# Mutating an antibody Fv against an Smr domain-containing protein

A glutamate stands out on one helix of the target, an acidic side chain just a turn away from an arginine and an asparagine. Beside this polar patch lie nonpolar side chains and a strand with backbone groups open to pairing. The target is an Smr domain-containing protein from Candidatus Terrybacteria, and the binder is an antibody Fv. None of these binders has been made or assayed; all structures and binding effects are predictions.

Target sequence, possibly one domain of the protein: MAITKAEILGRLTQDQEAAASALEATIDAEIRRNYVGRELVVTISHWPHERIRQELERRYREAGWILSFHSDQRDGSWITVS

Starting design: VH: QVQLQESGPGLVKPSETLSLTCTVSGGSIKSRKYYWGWIRQPPGKGLEWIGSIHVSGSADYNPSLKSRVTISVDTSKNQFSLKMNSMTAADTAVYYCARLLRIIIFDSNGPTLSRELYWGQGTLVTVSS VL: QSALTQPPSVSGAPGQRVAISCTGSSANIGGDYGVHWYQQLPRTAPKLLIYGNSKRDSGVPDRFSGSQSGTSASLVITGLQPEDEADYFCQSYDDSLGLYVFGTGTKVTVL

Here is the predicted structure of the unmutated complex.
């Protein structure tokens, strides 16, 4: 069965997957150490590529979390985990 | 440039409650980016983290102090505060308010967790009869 | 309260190099959290110098540098100047305690 166009377009590049996995490991460390039943707020120094953000939101949702990426001119960029 | 200024009594009697306020200027307590916290240093001893709060109401406390400490935010006054019950002579210290940044830093070696502080001026609180 | 270990004092003549160690454990410096360094001039608030082990805060001269290896961190001042006379302390976060941890502090004296 031929690979679909949607499968190709939905995949992270090798570099994006490495970045997503590294960020996931860092977020997991934050959750493990600091989640006590209340929303975590963590600032991020760079705004990740859209596909990385969407993939991480999906991975954490499947694990039972609500992970969200936020940005505005006043507060910069941050994530929330609840 | 943000500035943090502690205010409150310099002298508290044993068993009474300490109440300190930190006034934030040059920045907003409503920022979702920062936590707001308290740190103390007893004379001749090391620094001790007391706790922090986010404008969402999420708060974290040093477990050794948690039973007698409350941190709160007053967004209308751009202030946050510390209440510490049952003061003793061991609680004599310089008290600092602080702005806390919990940040994931991205660089060529990947993401790193960072927890940095911006400090207030400090205020001495003495517990004495 | 756990503390990170620093030498009580170091000294050097103007133009010399001094180094300040900060020693902790795998639960803090050796963990996932970066080490920060603060300068505290007499009767002033501490100021951030180095964050994330080695990154200089805005406006900090490049004669200040930081590094981390294993469970230890180091602040180095090259080209020591009279205005560098101050207290310096490191800060980390301890994963096992869930707490900010601070160094014992080092007084730098410029001879």
């Amino acid at each position: 069965m031929a690979i679909t166009k949607a499968e190709i377009l939905g995949r992270l590049t090798q570099d994006q997957e490495a970045a997503a996995s590294a960020l996931e490991a860092t977020i997991d460390a934050e959750i493990r150490r600091n989640y006590v039943g209340r929303e975590l707020v963590v600032t991020i120094s760079h705004w990740p590529h859209e596909r990385i953000r969407q993939e991480l939101e999906r991975r954490y949702r499947e694990a039972g979390w609500i992970l969200s990426f936020h940005s505005d001119q006043r507060d910069g960029s941050w994530i929330t985990v609840s | 440039q943000v500035q943090l200024q502690e205010s409150g009594p310099g002298l508290v009697k044993p068993s009474e409650t300490l109440s300190l306020t930190c006034t934030v200027s040059g920045g907003s307590i409503k920022s979702r980016k920062y936590y707001w916290g308290w740190i103390r240093q007893p004379p001749g001893k090391g620094l001790e983290w007391i706790g922090s709060i986010h404008v969402s109401g999420s708060a974290d406390y040093n477990p050794s102090l948690k039973s007698r400490v409350t941190i709160s935010v007053d967004t209308s006054k751009n202030q946050f505060s510390l209440k510490m019950n049952s003061m003793t002579a061991a609680d004599t210290a310089v008290y600092y308010c602080a702005r806390l940044l919990r940040i994931i830093i991205f660089d060529s070696n990947g993401p790193t967790l960072s927890r940095e502080l911006y400090w207030g001026q400090g205020t001495l609180v003495t517990v004495s009869s | 309260q756990s503390a990170l270990t620093q030498p009580p004092s170091v000294s050097g003549a103007p133009g010399q190099r001094v180094a300040i160690s900060c020693t902790g454990s795998s639960a803090n410096i050796g963990g996932d959290y970066g080490v920060h360094w603060y300068q505290q001039l007499p009767r002033t608030a501490p100021k951030l110098l180095i964050y994330g082990n080695s990154k200089r805060d805005s406006g900090v001269p490049d004669r200040f540098s930081g590094s981390q290896s294993g469970t230890s961190a180091s602040l180095v001042i090259t080209g020591l100047q009279p205005e560098d006379e101050a207290d310096y302390f490191c800060q980390s976060y301890d994963d096992s305690l869930g707490l900010y941890v601070f160094g014992t502090g080092t007084k730098v004296t410029v001879l």

Binder residues carry H: for the heavy chain or L: for the light chain, while target residues, such as that glutamate, E30, have no prefix. Numbering is sequential along each chain and follows no antibody scheme.

At the start, CDR-H3 pairs its backbone with T43 and S45 on the strand and lays side chains against the helix. CDR-H1 reaches V41, T43, D75 and W78, and the light chain meets E30, R33 and N34.

## Step 1: H:I103H

The mutation of I to H at position H:103 is expected to hurt, so the starting design stays. The isoleucine, in CDR-H3, rests against T43, I44 and S45, between binder residues that pair with the target's backbone. With histidine, the model cannot place the binder reliably. A polar ring may cover this strand less well than a branched hydrocarbon does.

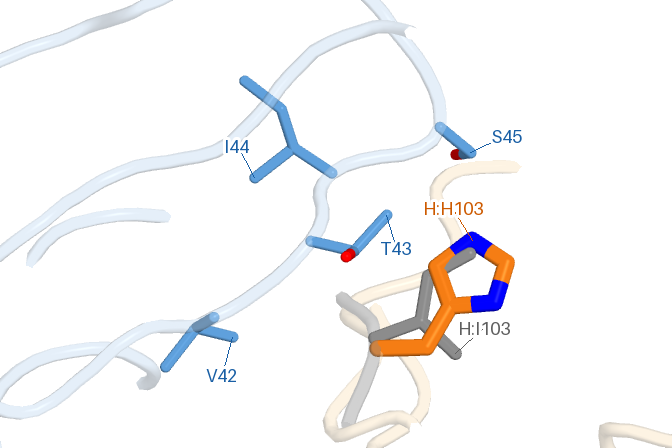
I to H at H:103, with the old side chain in gray, the new one in orange and target residues V42, T43, I44 and S45 in blue. Dashes in these pictures mark polar contacts in a single prediction; the text goes by what most predictions agree on, which may be fewer bonds.

## Step 2: H:Y35W

With Y to W at position H:35, the design is less likely to bind, by the model, and the mutation is dropped. This CDR-H1 tyrosine hydrogen-bonds to the backbone of V41. Tryptophan is bulkier and has no hydroxyl, so it plausibly cannot reproduce that bond, though the variant's structure is too uncertain to show this.

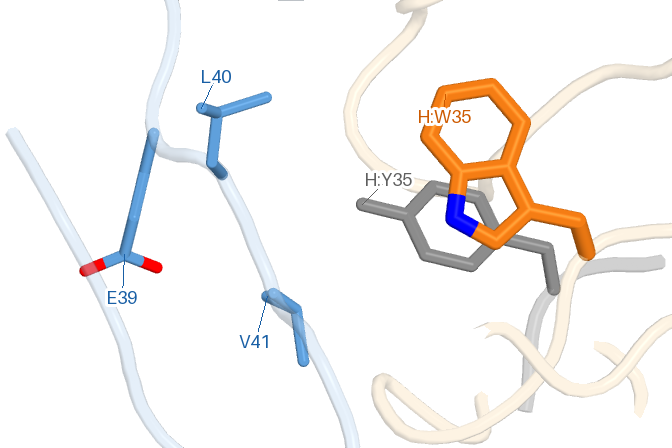
Y to W at H:35, beside target residues E39, L40 and V41.

## Step 3: H:R115N

Changing R to N at position H:115 is expected to help, and the variant becomes the best design so far. The CDR-H3 arginine forms a salt bridge with E30 and a hydrogen bond to N34, whereas asparagine holds no lasting contact. Elsewhere, H:R102 settles against N34 and L:Y93 bonds to the backbone of R33, while H:I103 loses touch with I44 and S45.

A salt bridge is not always a net benefit. One reading is that a long, positive side chain sits poorly so near R33, and that removing it lets its neighbours fit better.

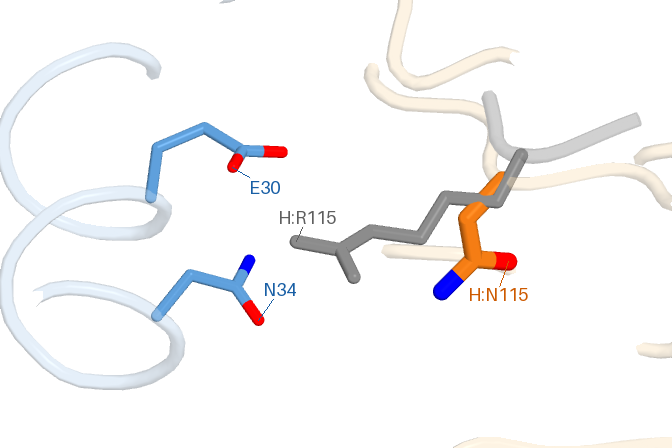
R to N at H:115, with target residues E30 and N34.

## Step 4: H:Y35I

By the model, Y to I at position H:35 leaves the Fv less likely to bind than the best design so far, and tyrosine stays. Here the tyrosine both bonds to the backbone of V41 and leans on that residue. The variant has no dependable placement. Isoleucine is hydrophobic, but probably lacks the reach and polar tip this spot calls for.

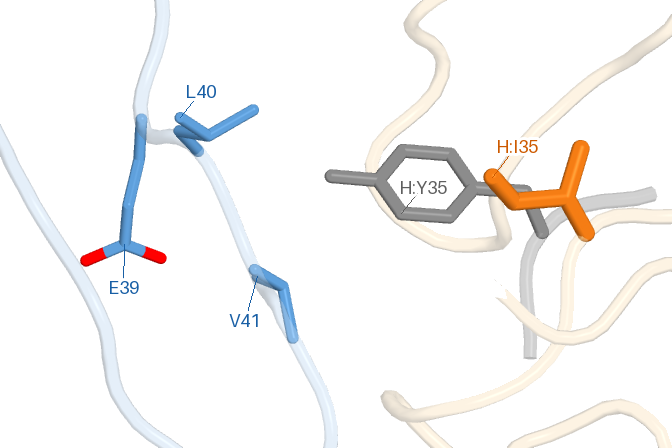
Y to I at H:35, near target residues E39, L40 and V41.

## Step 5: H:Y35G

The mutation of Y to G at position H:35 is expected to hurt badly and is discarded. Glycine has no side chain to offer V41, and the model finds no clear bound arrangement. The penalty exceeds those for tryptophan and isoleucine, which suggests that bulk matters as well as the hydroxyl. Glycine may also loosen the CDR-H1 backbone.

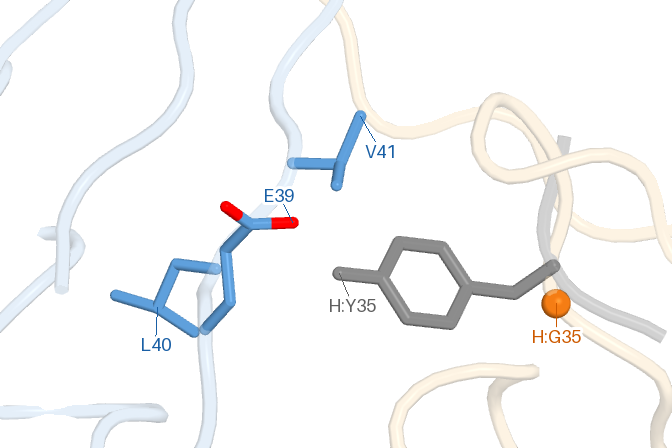
Y to G at H:35, shown with target residues E39, L40 and V41.

## Step 6: H:R32K

After R to K at position H:32, the design is more likely to bind, by the model, and the lysine is carried forward with H:N115. Like the arginine, this CDR-H1 lysine lies against W78 and hydrogen-bonds through its backbone to D75. It also packs against D75, while H:F106 stops packing against S45. The charge is unchanged, so the gain may come from a slimmer side chain fitting better by the aspartate and the indole ring.

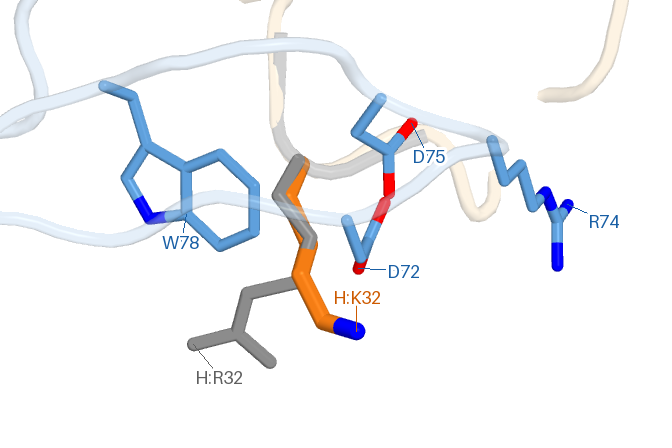
R to K at H:32, among target residues D72, R74, D75 and W78.

## Step 7: H:S28W, H:I104N and L:D95Y

This step combines S to W at position H:28, I to N at position H:104 and D to Y at position L:95. Together they are expected to hurt greatly, and none is kept.

H:S28 has no stable contact to lose. H:I104, however, nestles among L23, T26, V42 and I44 while its backbone pairs with T43 and S45, and L:D95 forms a salt bridge with R33. The variant cannot be positioned with confidence. A polar amide in a largely nonpolar pocket and a lost charge pair are both plausible causes, but the step does not separate the mutations.

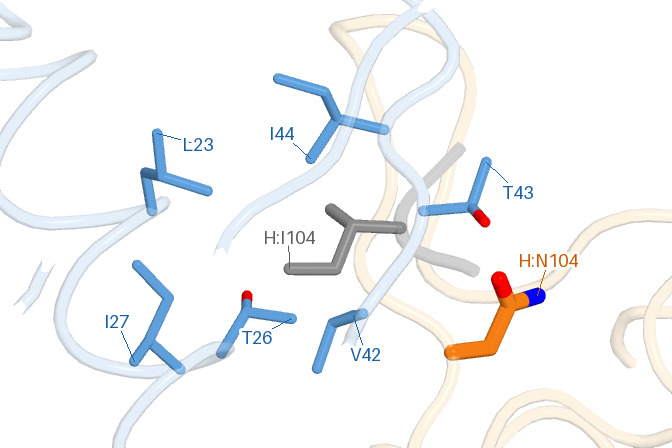
I to N at H:104, with the variant laid onto the earlier design's pose, amid target residues L23, T26, I27, V42, T43 and I44.

## Step 8: H:L117F

The model rates the design with L to F at position H:117 as less likely to bind, so the best design so far is unchanged. The position lies at the end of CDR-H3, and neither side chain stays in touch with the target. The contacts do not explain this result.

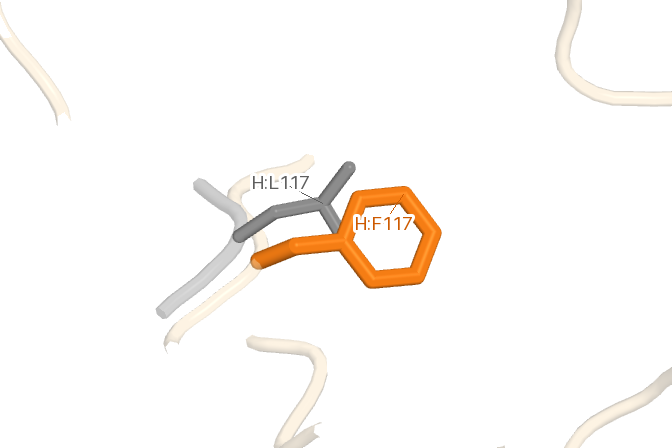
L to F at H:117, with no target residue close enough to be drawn.

## Step 9: H:L113Y

Mutating L to Y at position H:113 is expected to hurt, and leucine is retained. This CDR-H3 leucine rests on E30. Tyrosine keeps that contact, hydrogen-bonds to E30 and reaches R33, and L:Y100 gains a bond to N34. The added contacts do not account for the decline. Perhaps the ring crowds the helix, or burying polar groups costs more than the new bonds return.

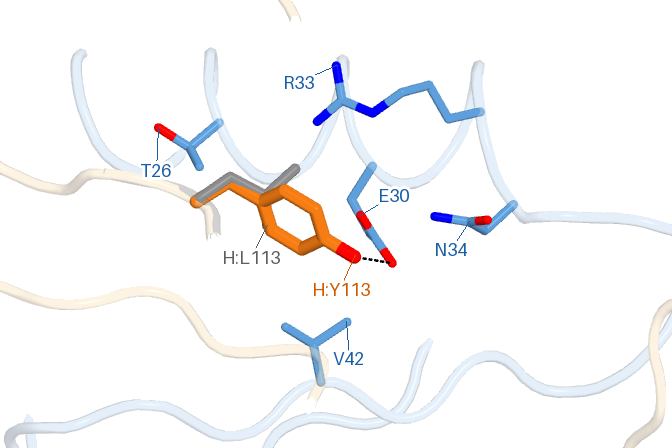
L to Y at H:113, facing target residues T26, E30, R33, N34 and V42.

## Step 10: H:S31T, H:I103L and H:P111K

With S to T at position H:31, I to L at position H:103 and P to K at position H:111, the Fv is far less likely to bind, by the model. All three are dropped.

Beforehand, H:S31 hydrogen-bonds to D75, H:I103 touches T43, and H:P111 sits against A22 and T26. Afterwards there is no trustworthy complex to inspect. Threonine and leucine alter side-chain branching, while lysine puts a flexible, charged chain in place of a ring that may hold CDR-H3 in shape. Any of them could contribute.

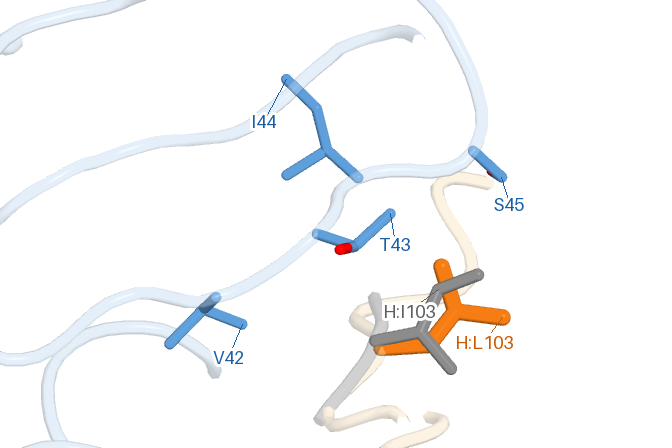
I to L at H:103, alongside target residues V42, T43, I44 and S45.

## Step 11: H:N115Y, H:L117F and L:L99N

This step combines N to Y at position H:115, L to F at position H:117 and L to N at position L:99. The set is expected to help greatly, and all three enter the best design so far.

Where the asparagine only grazes E30, H:Y115 hydrogen-bonds to E30 and N34 and lies against E30 and R33. The backbone of H:P111 gains a bond to T26, and L:Y33 loses its packing against R33. Neither H:117 nor L:99 engages the target steadily, before or after.

The tyrosine is the likeliest contributor, since it spans the polar patch without adding charge and the phenylalanine alone was unfavorable in step 8. Indirect help from the other mutations remains possible.

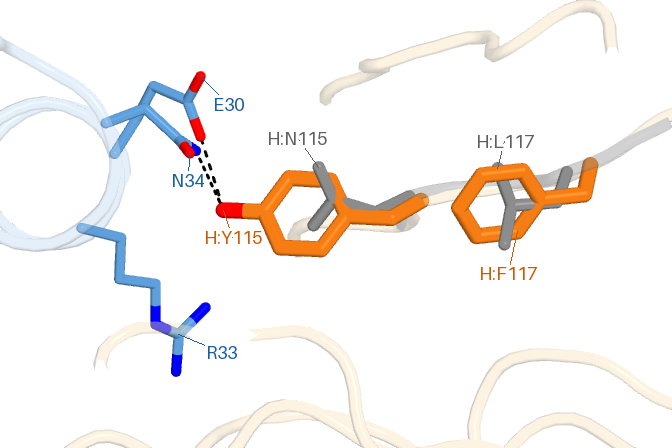
N to Y at H:115 and L to F at H:117, with target residues E30, R33 and N34.

## Step 12: H:Y35F, H:Y115K and H:F117E

The mutations are Y to F at position H:35, Y to K at position H:115 and F to E at position H:117. By the model, this variant is much less likely to bind, and it is set aside.

No reliable structure emerges, so any explanation rests on the earlier contacts. Phenylalanine lacks the hydroxyl for the bond to V41, lysine removes the ring lying on E30 and R33, and glutamate adds a charge at the base of CDR-H3. Their separate costs are unknown.

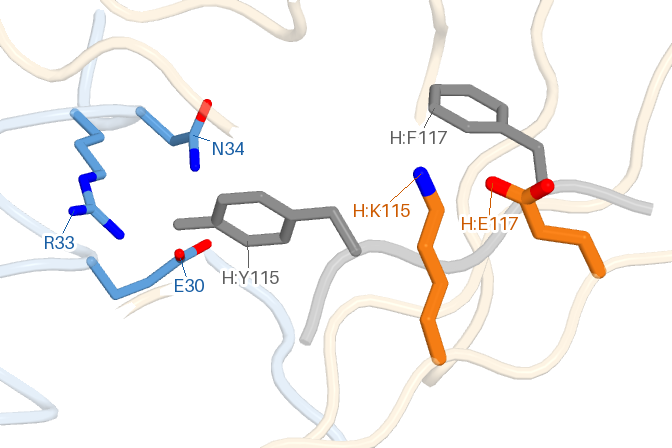
Y to K at H:115 and F to E at H:117, with the variant laid onto the earlier design's pose near target residues E30, R33 and N34.

## Step 13: H:L101W, H:L113V and H:Y115K

Taken together, L to W at position H:101, L to V at position H:113 and Y to K at position H:115 are expected to hurt severely. The design from step 11 stands.

H:W101 keeps the leucine's contact with T43 and adds a hydrogen bond, but H:K33 loses its hold on T43 and touches D75 instead. H:V113 reaches only E30, where leucine also covers T26 and A29. H:K115 forms a salt bridge with E30 and bonds to N34, without the tyrosine's packing, and H:R102 loses its own salt bridge to E30. The new polar contacts seem to displace existing ones while helix coverage shrinks, though no single mutation can be blamed.

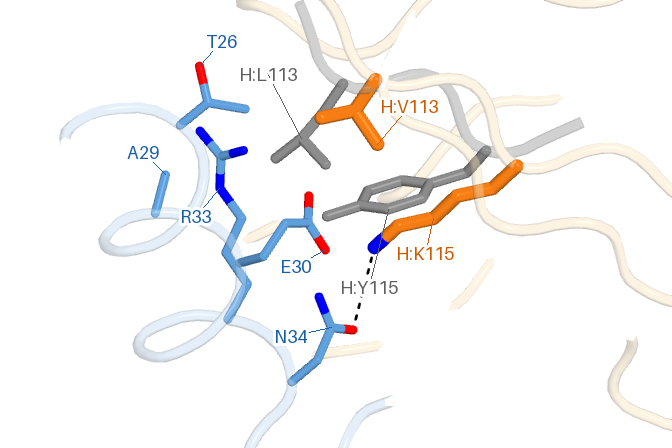
Y to K at H:115 and L to V at H:113, opposite target residues T26, A29, E30, R33 and N34.

## Step 14: H:D60N

A change of D to N at position H:60 makes the design more likely to bind, by the model, and is carried forward. The CDR-H2 aspartate only brushes N34 and V36. Asparagine rests against N34 and hydrogen-bonds to its backbone. H:I103 also regains I44 and S45, and H:Y115 gains a bond to R33. The likely reason is that an amide can donate a hydrogen bond to a backbone carbonyl, which a similarly sized carboxylate cannot.

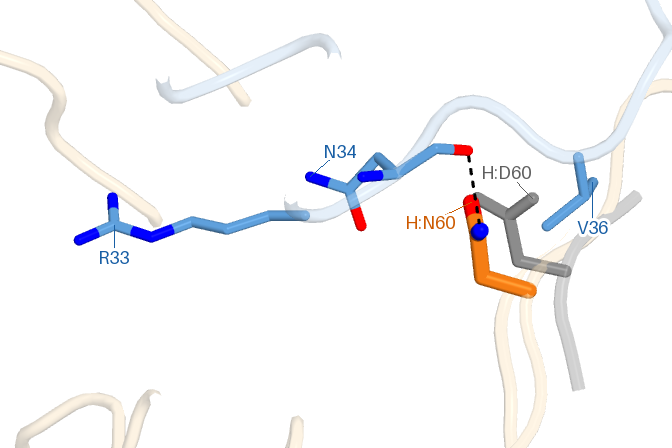
D to N at H:60, next to target residues R33, N34 and V36.

## Step 15: H:Y115R

The mutation of Y to R at position H:115, which restores the starting residue, is expected to hurt a great deal and is not kept. Tyrosine bonds to and packs against both E30 and R33, whereas arginine offers only a salt bridge with E30. Packing is also lost between H:N60 and N34, H:P111 and L23, and H:L113 and A29. This step isolates the position and, like step 3, suggests that a neutral side chain suits it better than a positive one.

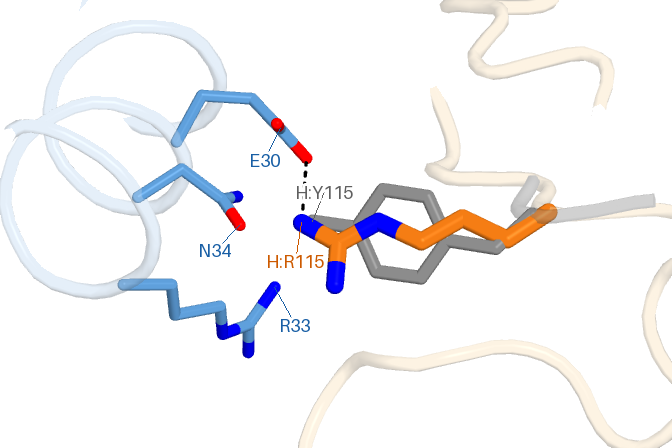
Y to R at H:115, beside target residues E30, R33 and N34.

## The resulting design

The best design overall comes from step 14 and is far more likely to bind than the start, by the model. It carries H:R32K, H:D60N, H:R115Y, H:L117F and L:L99N, and its interface is predicted with confidence.

Final design: VH: QVQLQESGPGLVKPSETLSLTCTVSGGSIKSKKYYWGWIRQPPGKGLEWIGSIHVSGSANYNPSLKSRVTISVDTSKNQFSLKMNSMTAADTAVYYCARLLRIIIFDSNGPTLSYEFYWGQGTLVTVSS VL: QSALTQPPSVSGAPGQRVAISCTGSSANIGGDYGVHWYQQLPRTAPKLLIYGNSKRDSGVPDRFSGSQSGTSASLVITGLQPEDEADYFCQSYDDSLGNYVFGTGTKVTVL

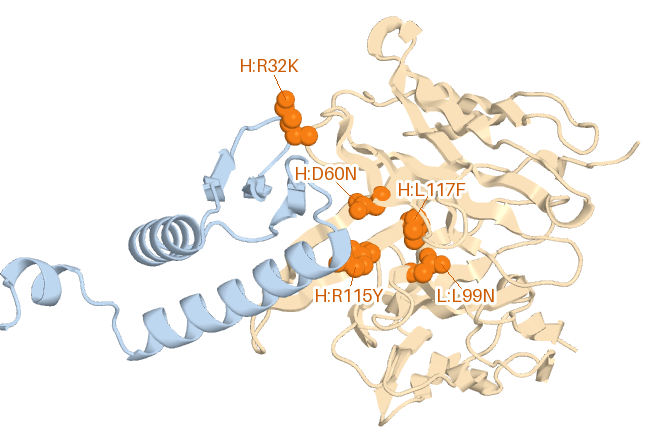
The whole final complex, with the target in pale blue, the binder in pale orange and side chains that differ from the start as orange spheres.

## What this target wants from a binder

The predictions favor a CDR-H3 that pairs with the target strand through the backbones of H:R102 and H:I104. Around that pairing they favor nonpolar side chains: isoleucine at H:103 over the strand, H:I104 and H:F106 against L23 and I44, and H:P111 and H:L113 along the helix. Of these, only H:103 and H:113 were varied alone.

At E30 and R33, the model prefers tyrosine at H:115, with salt bridges supplied by H:R102 to E30 and by L:D32 and L:D95 to R33. It also favors tyrosine at H:35 for V41, asparagine at H:60 for the backbone of N34, and lysine at H:32 for D75 and W78.

The predictions argue against a positive charge at H:115, replacing H:Y35, histidine at H:103 and tyrosine at H:113. They favor a side chain that fits alongside its neighbours over one that merely adds a hydrogen bond or salt bridge.